The starting design was a 112-residue nanobody that sat against the helices and loops of a MOSC domain-containing protein from Bacillota, using framework residues as well as its three binding loops (CDRs). All structures and binding effects described here came from computation rather than measurement.

Target sequence: MAKILCVCISKERKTCSQNIHECEADLQGLVGDVHYGMGGRKQVSLLPYEKVKEYFEQSEEEFRYGRFGENLLVEGIDWNSIAEGNRFRCGDVLLEAVRIGAGGPASNAYKGEKVCTPMEPWFVFCQILEAGRLREGEIILQQR

Starting nanobody: EVQLVESGGGLVQAGGSLRLSCVASGITYPKGMRAWYRQPPGNERDWVATIFGDDARYADSVKGRFTVSRDNAKNTLYLQMNSLEPEDTATYYCWDYPHQIWGQGTLVTVSS

Here is the predicted structure of the unmutated complex.
């Protein structure tokens, strides 16, 4: 059974996000997030908790929510089964996966830029299809 | 002391293959996240591939042609590069995320 562990937003691109515990989601994005109203289809990022846990187990860093700039940290989805077009239901909110992974951690790793993105290849980027409120602790269901 | 040493670069004709190695010493997290980057002449260092646990992810420009793998017993990261193109010409670098350290690089030149 899959579950949202935190709901995070960022005020600046390519920075760590902050756990705000719940967030309004509408057809323009997550209210208060840096990508809100930008017109793109990548409005919400889902990050596998299983990968985040593995990262901290293989690192001296201490766990914290939002470390990688994620919006939703999610536990319990079969991440290998996800394809573009798959949908996720959380209460009234409906999300659709529009991109699995990203272009990877660019030059951030070597020029002193913020290093919030080593997990970006594992993100599932979604578009919001139905508005509502996202809350930490809620069940999230993969449809279709 | 943590060190990464890349090898296996050289001159190859378009369509050819090369296998790069990155030998790590002194690392604490042998299964930690590790990656290949490349720096084309006169350009910025670009991400190529990352391996993390048993999972690997690739830049769009190399998917289907490059394969990253790891031999934990030898502390060695590999990059198998097939169907090489002139645009793959670059110095290839190994990066270890837990220690935040680069190797010194190995030059790959792909000729027409």
């Amino acid at each position: 059974m899959a579950k949202i562990l935190c709901v995070c937003i960022s005020k600046e691109r390519k920075t760590c996000s902050q756990n705000i515990h719940e967030c309004e989601a509408d057809l323009q994005g997550l209210v208060g997030d840096v990508h809100y109203g930008m017109g793109g289809r990548k409005q919400v990022s889902l990050l596998p908790y299983e990968k985040v846990k593995e990262y901290f187990e293989q690192s001296e860093e201490e766990f914290r929510y939002g470390r990688f700039g994620e919006n939703l940290l999610v536990e319990g989805i079969d991440w290998n089964s996800i394809a573009e077009g798959n949908r996720f239901r959380c209460g009234d909110v409906l999300l659709e996966a529009v991109r699995i992974g990203a272009g990877g951690p660019a030059s951030n790793a070597y020029k002193g830029e913020k290093v919030c993105t080593p997990m970006e290849p594992w993100f599932v980027f979604c578009q919001i299809l139905e508005a509502g409120r996202l809350r930490e602790g809620e069940i999230i269901l993969q449809q279709r | 002391e943590v060190q990464l040493v890349e090898s296996g670069g050289g001159l190859v004709q378009a369509g050819g293959s090369l296998r790069l190695s990155c030998v790590a010493s002194g690392i604490t997290y042998p299964k930690g996240m590790r990656a290949w980057y490349r720096q084309p002449p006169g350009n910025e260092r670009d991400w190529v591939a990352t391996i993390f646990g048993d999972d690997a992810r690739y830049a769009d420009s190399v998917k289907g042609r490059f394969t990253v793998s790891r031999d934990n017993a030898k502390n060695t990261l590999y990059l198998q590069m097939n169907s090489l193109e002139p645009e793959d010409t670059a110095t290839y670098y190994c990066w270890d995320y837990p220690h935040q350290i680069w190797g010194q690089g190995t030059l790959v030149t792909v000729s027409s």

Residues are numbered sequentially along each chain, without an antibody numbering scheme. In the binder's CDR2, Thr50, Phe52, Asp55 and Arg57 gathered around target Trp122, and Asp55 also formed a salt bridge with target Lys51. Tyr29 of CDR1 lay along target Gln58, Ser59 and Glu60, while Met33 of CDR1 and Tyr97 of CDR3 met target Pro118. From the framework, Trp47 covered the target loop around Gly104, Arg45 and Trp102 touched target Tyr110, and Asp60 paired with target Arg99. Each variant was compared with its parent sequence, the best design up to that point.

The first variant changed binder Tyr29 to Lys, Lys31 to Asn and Phe52 to Leu, and predicted binding was stronger. Lys29 stayed against target Gln58 and formed a salt bridge with target Glu60, whose charge tyrosine could not complement. Asn31, like the lysine before it, only grazed Gln58. Leu52 kept the ring's target neighbours, Lys51, Glu54, Tyr55, Met119 and Trp122, and binder Met33 gained contact with Tyr55. Either the charge pair or a better hydrophobic fit could have helped. All three replacements were carried forward.

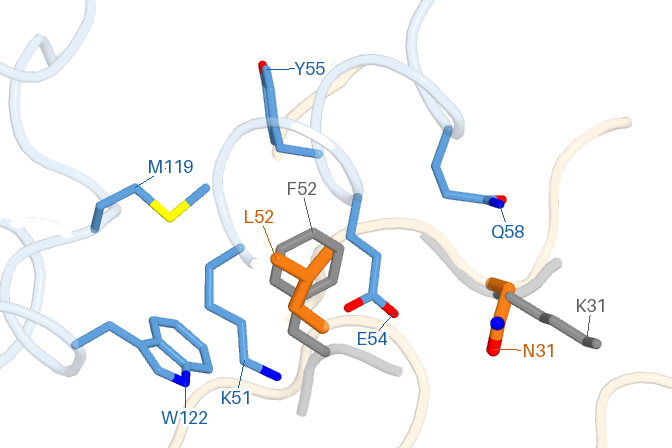
Phe52 to Leu and Lys31 to Asn near target Tyr55, Gln58, Met119 and Trp122, with old side chains gray, new ones orange and target residues blue. Each close-up shows one of several predicted models, with close polar atoms joined by dashes; some don't hold up in repeat predictions, and the text doesn't count them.

Changing Leu52 to Ser, Gly53 to Glu and Arg57 to Trp in CDR2 made predicted binding much weaker. The variant could not be placed reliably, so only the old contacts offered clues. Serine probably gave up leucine's hydrophobic contact with target Tyr55, Met119 and Trp122, and Glu53 would have brought a like charge near target Glu54. Tryptophan may also have lost the hydrogen bond from Arg57 to the backbone of target Pro121.

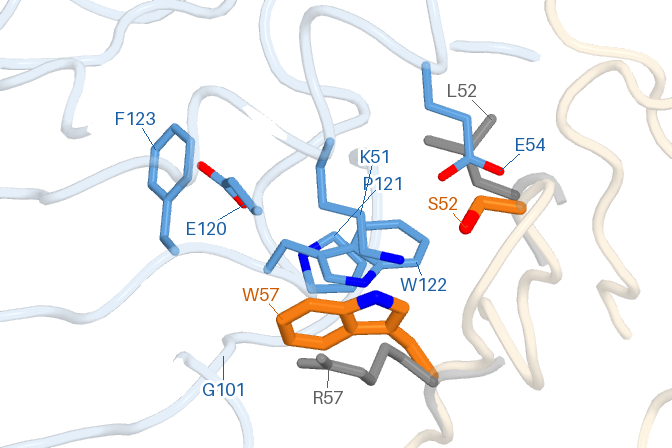
Arg57 to Trp and Leu52 to Ser, laid onto the parent's pose beside target Lys51, Glu54, Pro121 and Trp122.

With binder Asn31 to Gln, Met33 to Tyr and Tyr97 to Phe, predicted binding was far weaker. Gln31 remained at the fringe, and Tyr33 kept methionine's contacts while adding a hydrogen bond to the backbone of target Pro118. Phe97, lacking a hydroxyl, lost the hydrogen bonds that Tyr97 made in the parent sequence to target Arg67 and the backbone of target Val115. That loss, or crowding by the new ring at position 33, may have outweighed the added bond.

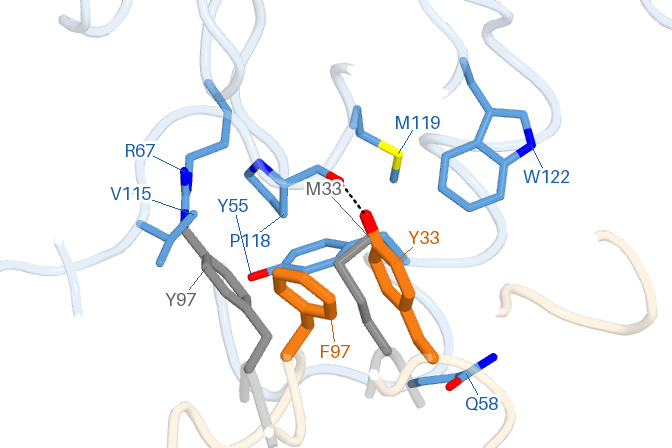
Met33 to Tyr and Tyr97 to Phe among target Tyr55, Arg67, Val115 and Pro118.

Binder Met33 to Leu together with Tyr97 to Asn gave stronger predicted binding. Leu33 retained target Tyr55 and Pro118 but no longer reached Met119 or Trp122. Asn97 gave up tyrosine's contacts with target Arg67, Val115 and Pro118 and hydrogen-bonded to target Tyr55 instead, so the old hydroxyl bonds were evidently dispensable in this combination. Elsewhere, binder Tyr37 met target Ser107, binder Arg57 lost its backbone hydrogen bond, and binder Trp102 left target Tyr110. More compact side chains may have let the nanobody settle better around Tyr55. This variant became the parent sequence.

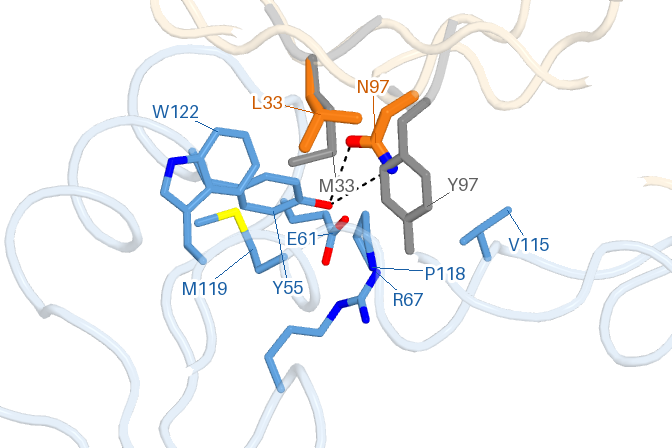
Met33 to Leu and Tyr97 to Asn with target Tyr55, Arg67, Val115, Pro118 and Met119.

The CDR2 pair Leu52 to Lys and Gly53 to Gln left predicted binding much weaker, and no dependable pose emerged. Leu52 had rested against target Glu54, Tyr55, Met119 and Trp122. Although lysine could in principle pair with Glu54, the rest of that patch was largely nonpolar, where burying a charge is costly. Glutamine may also have needed more room than glycine left.

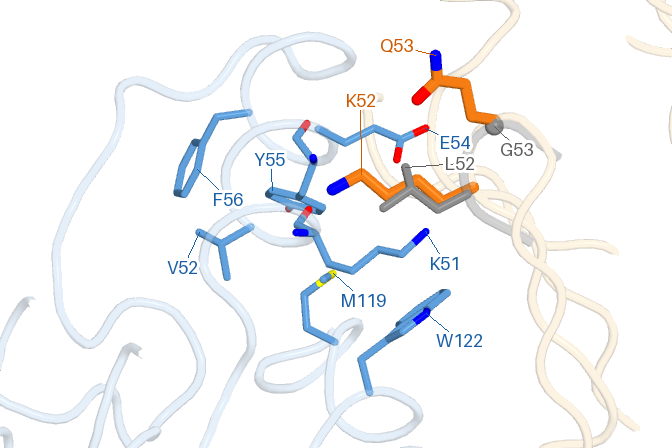
Leu52 to Lys and Gly53 to Gln, overlaid on the parent's pose near target Glu54, Tyr55, Met119 and Trp122.

Next came binder Lys29 to Leu, Gly32 to Thr and Asp55 to Leu, for which predicted binding was far weaker and the placement uncertain. In the parent sequence, Lys29 and Gly32 bordered target Gln58, while Asp55 had a salt bridge to target Lys51 and a hydrogen bond to target Trp122. A leucine side chain can make neither, a plausible cost that could not be separated from the CDR1 changes.

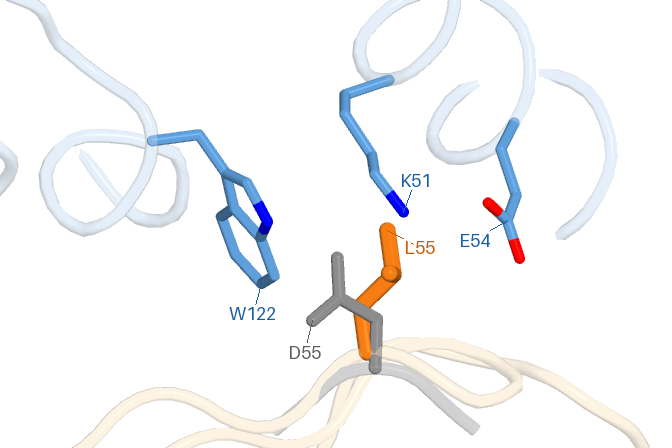
Asp55 to Leu, superimposed on the parent's pose with target Lys51, Glu54 and Trp122.

A variant carrying binder Asn31 to Thr and Arg57 to Phe was predicted to bind much more weakly. Its position on the target was unresolved. Asn31 had contacted target Gln58, and Arg57 had lain against target Trp79, Pro121 and Trp122. Those rings might seem to invite phenylalanine, but arginine offers a longer, flexible reach and a positive charge that can interact favorably with tryptophan.

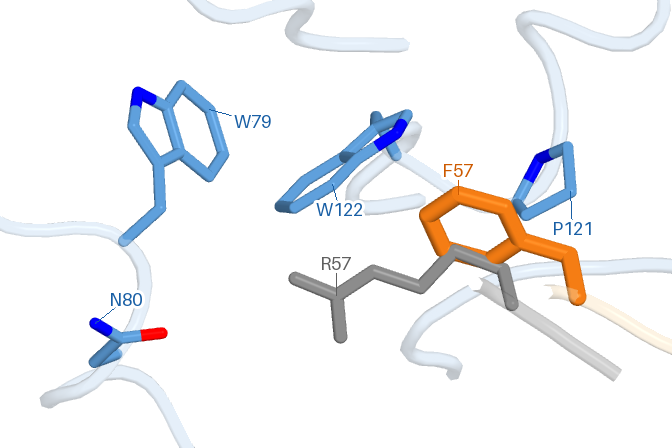
Arg57 to Phe beside target Trp79, Asn80, Pro121 and Trp122.

Within CDR1, Lys29 to Phe, Asn31 to Lys and Gly32 to Ala produced far weaker predicted binding. Phe29 kept only a glancing contact with target Gln58, Lys31 touched that residue as asparagine had, and Ala32 stayed marginal. Binder Tyr37 gained contact with target Pro105. These modest changes did not explain so large a decline.

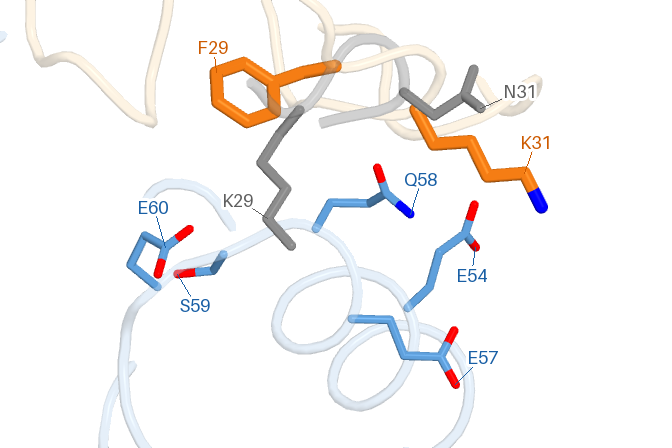
Lys29 to Phe and Asn31 to Lys alongside target Glu57, Gln58, Ser59 and Glu60.

When the binder took Asn31 to Pro, Leu33 to Gln and Arg57 to Glu, predicted binding became much weaker, with no trustworthy model of the complex. Proline could have constrained CDR1 near target Gln58, and glutamine put a polar amide where leucine had met target Tyr55 and Pro118. Glutamate reversed the charge beside target Trp79 and Trp122. Any of these might have contributed.

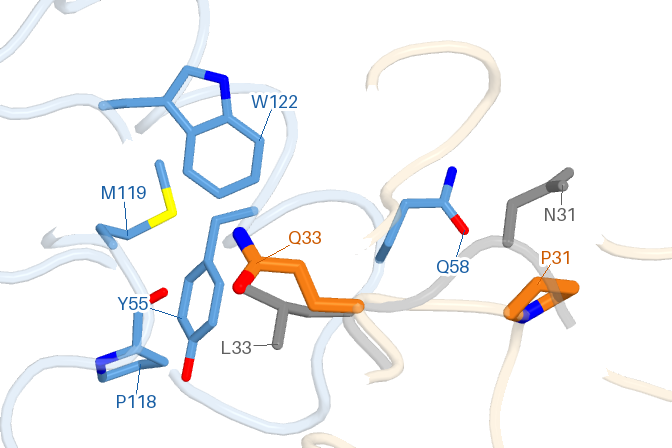
Leu33 to Gln and Asn31 to Pro, placed on the parent's pose by target Tyr55, Gln58 and Pro118.

Gly32 to Ser in CDR1, combined with Gln100 to Glu in CDR3, weakened predicted binding. Ser32 only brushed target Gln58, as glycine had, while Glu100 reached target Lys114 from a position that had lacked a steady partner. Binder Lys29 and Arg57 gained hydrogen bonds to the target backbone, but Arg57 lost target Trp79. The added contacts brought no net benefit, and the cause of the decline was unclear.

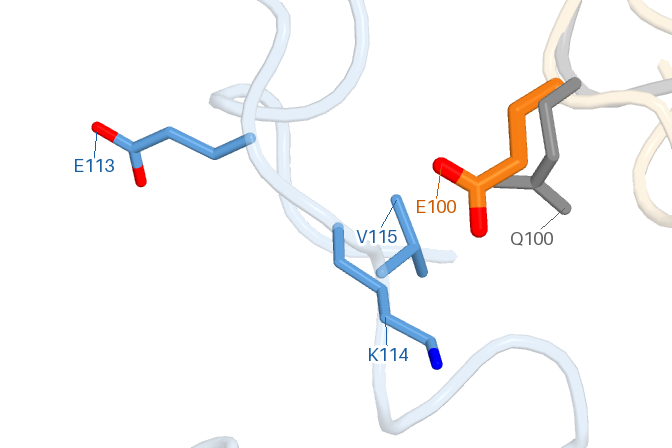
Gln100 to Glu next to target Glu113, Lys114 and Val115.

For binder Leu33 to Asn, Arg57 to Met and Asn97 to Trp, the prediction was much weaker binding, without a settled pose. Both Leu33 and Asn97 had engaged target Tyr55, one through hydrophobic contact and the other through a hydrogen bond. A polar residue at 33 and a bulky ring at 97 plausibly upset that arrangement, while methionine removed the charge beside the target's tryptophans.

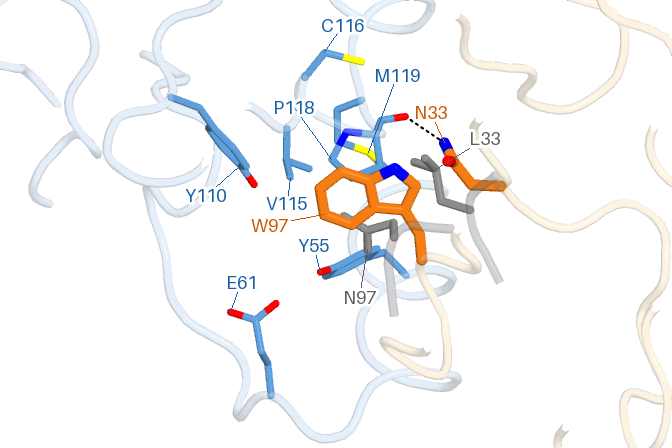
Asn97 to Trp and Leu33 to Asn amid target Tyr55, Val115, Pro118 and Met119.

The binder replacements Leu33 to His, Leu52 to Ile and Gly53 to Ile led to far weaker predicted binding. No convincing orientation was found. Histidine was more polar than the leucine that had touched target Tyr55 and Pro118. Isoleucine kept position 52 hydrophobic, but it branches closer to the backbone, and two in succession may have distorted CDR2 beside target Glu54.

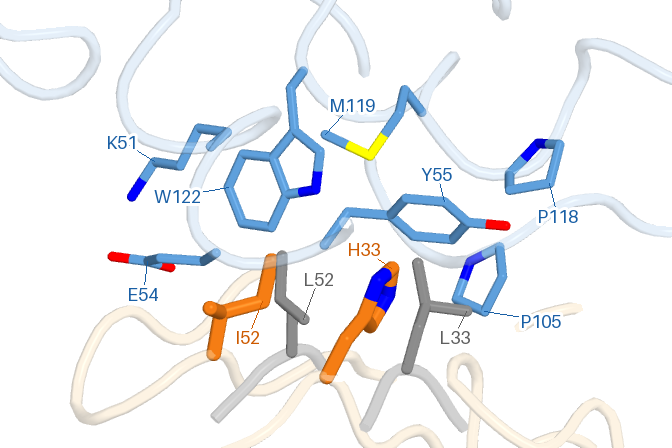
Leu52 to Ile and Leu33 to His near target Glu54, Tyr55, Pro118, Met119 and Trp122.

After Lys29 to Glu and Gly32 to His in CDR1, predicted binding was weaker. Glu29 lost lysine's contact with target Gln58 and found no steady substitute, perhaps because target Glu57 and Glu60 repelled it. His32 leaned on Gln58, and the whole pose shifted. Among the resulting changes, binder Leu33 gained target Met119, whereas binder Tyr37 and Arg57 lost target Ser107 and Trp79, respectively.

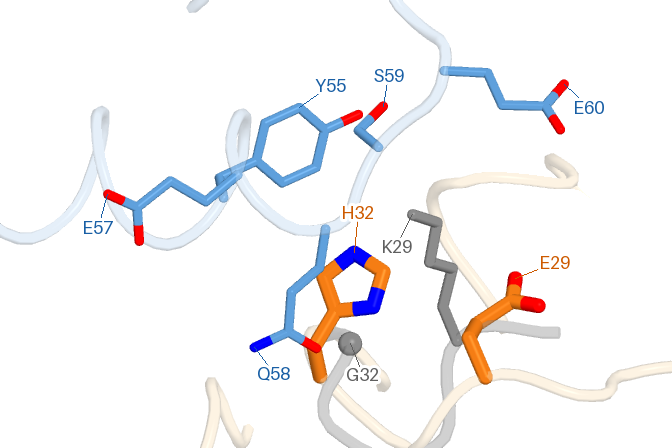
Lys29 to Glu and Gly32 to His by target Glu57, Gln58, Ser59 and Glu60.

Combining binder Leu33 to Ile, Leu52 to Pro and Gly53 to Tyr made predicted binding much weaker and left the binding geometry in doubt. Proline probably could not reproduce leucine's reach toward target Met119 and Trp122, and tyrosine added bulk where glycine had skimmed target Glu54. Any separate effect of Ile33 on the contact with target Tyr55 and Pro118 was hidden by these changes.

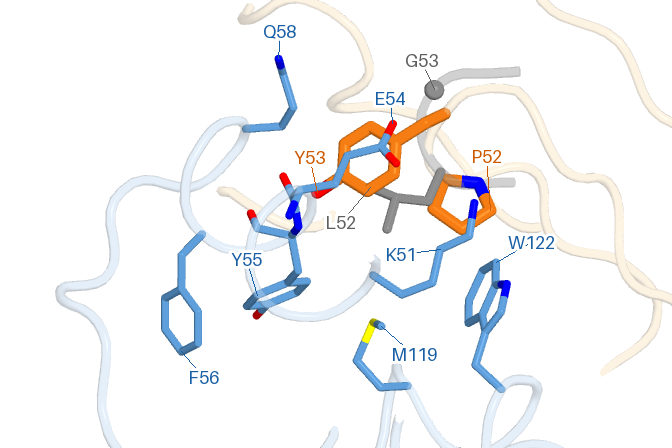
Leu52 to Pro and Gly53 to Tyr, set onto the parent's pose with target Glu54, Tyr55, Met119 and Trp122.

Binder Lys29 to Asn with Gln100 to Glu yielded weaker predicted binding. Asn29 stayed against target Gln58 and added a hydrogen bond to its backbone, while Glu100 scarcely reached target Lys114. The contacts did not account for the result, although both replacements made the binder more negative, which may have suited the target's several nearby glutamates poorly.

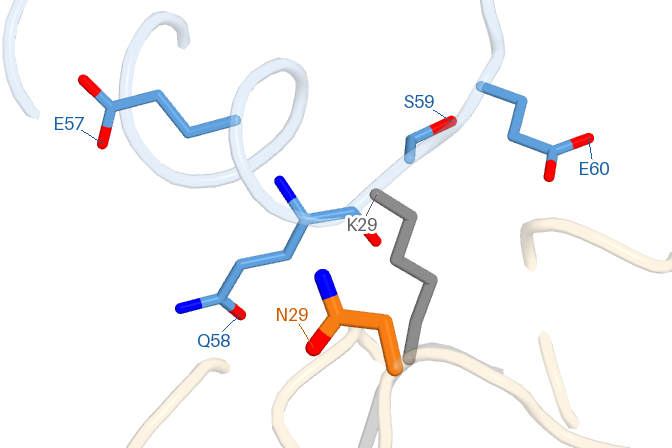
Lys29 to Asn beside target Glu57, Gln58, Ser59 and Glu60.

The best design overall was the fourth variant, carrying Tyr29 to Lys, Lys31 to Asn, Met33 to Leu, Phe52 to Leu and Tyr97 to Asn. Its predicted binding was far stronger than that of the starting design, and its interface was modelled with confidence.

Final nanobody: EVQLVESGGGLVQAGGSLRLSCVASGITKPNGLRAWYRQPPGNERDWVATILGDDARYADSVKGRFTVSRDNAKNTLYLQMNSLEPEDTATYYCWDNPHQIWGQGTLVTVSS

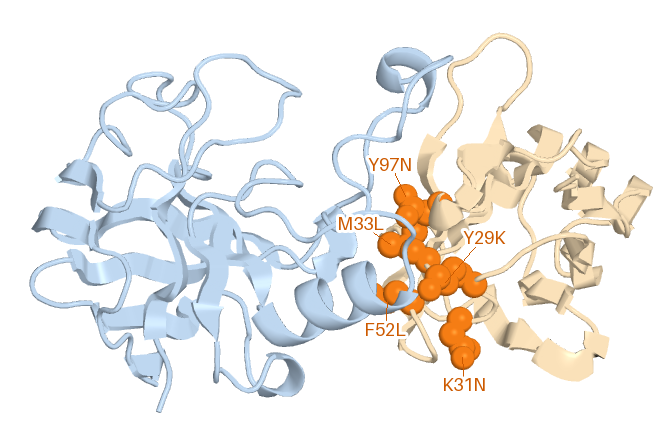
The whole final complex, with the target pale blue, the binder pale orange and side chains that differ from the start as orange spheres.

Because the replacements always came in groups, preferences at single positions remained inferences. The predictions favored an interface built around target Tyr55 and Trp122. Medium-sized hydrophobic side chains, binder Leu33 and Leu52, suited the patch formed by those rings with target Pro118 and Met119, and the small polar binder Asn97 supplied a hydrogen bond to Tyr55. The favored CDR2 also kept Thr50 against Trp122, an acidic Asp55 for target Lys51, and a long, positive Arg57 along target Trp79, Pro121 and Trp122.

At the edge, the predictions favored binder Lys29 and Asn31 beside target Gln58, although the early salt bridge to target Glu60 did not persist, and binder Thr28 hydrogen-bonded to that glutamate in the final model. Framework Tyr37, Glu44, Arg45, Trp47 and Asp60 supported the interface but were never varied. The combinations to avoid, by these predictions, were those that replaced binder Gly32 or Gly53, made position 33 or 52 polar, removed the charge at 29, 55 or 57, or put phenylalanine or tryptophan at 97, even when they added contacts.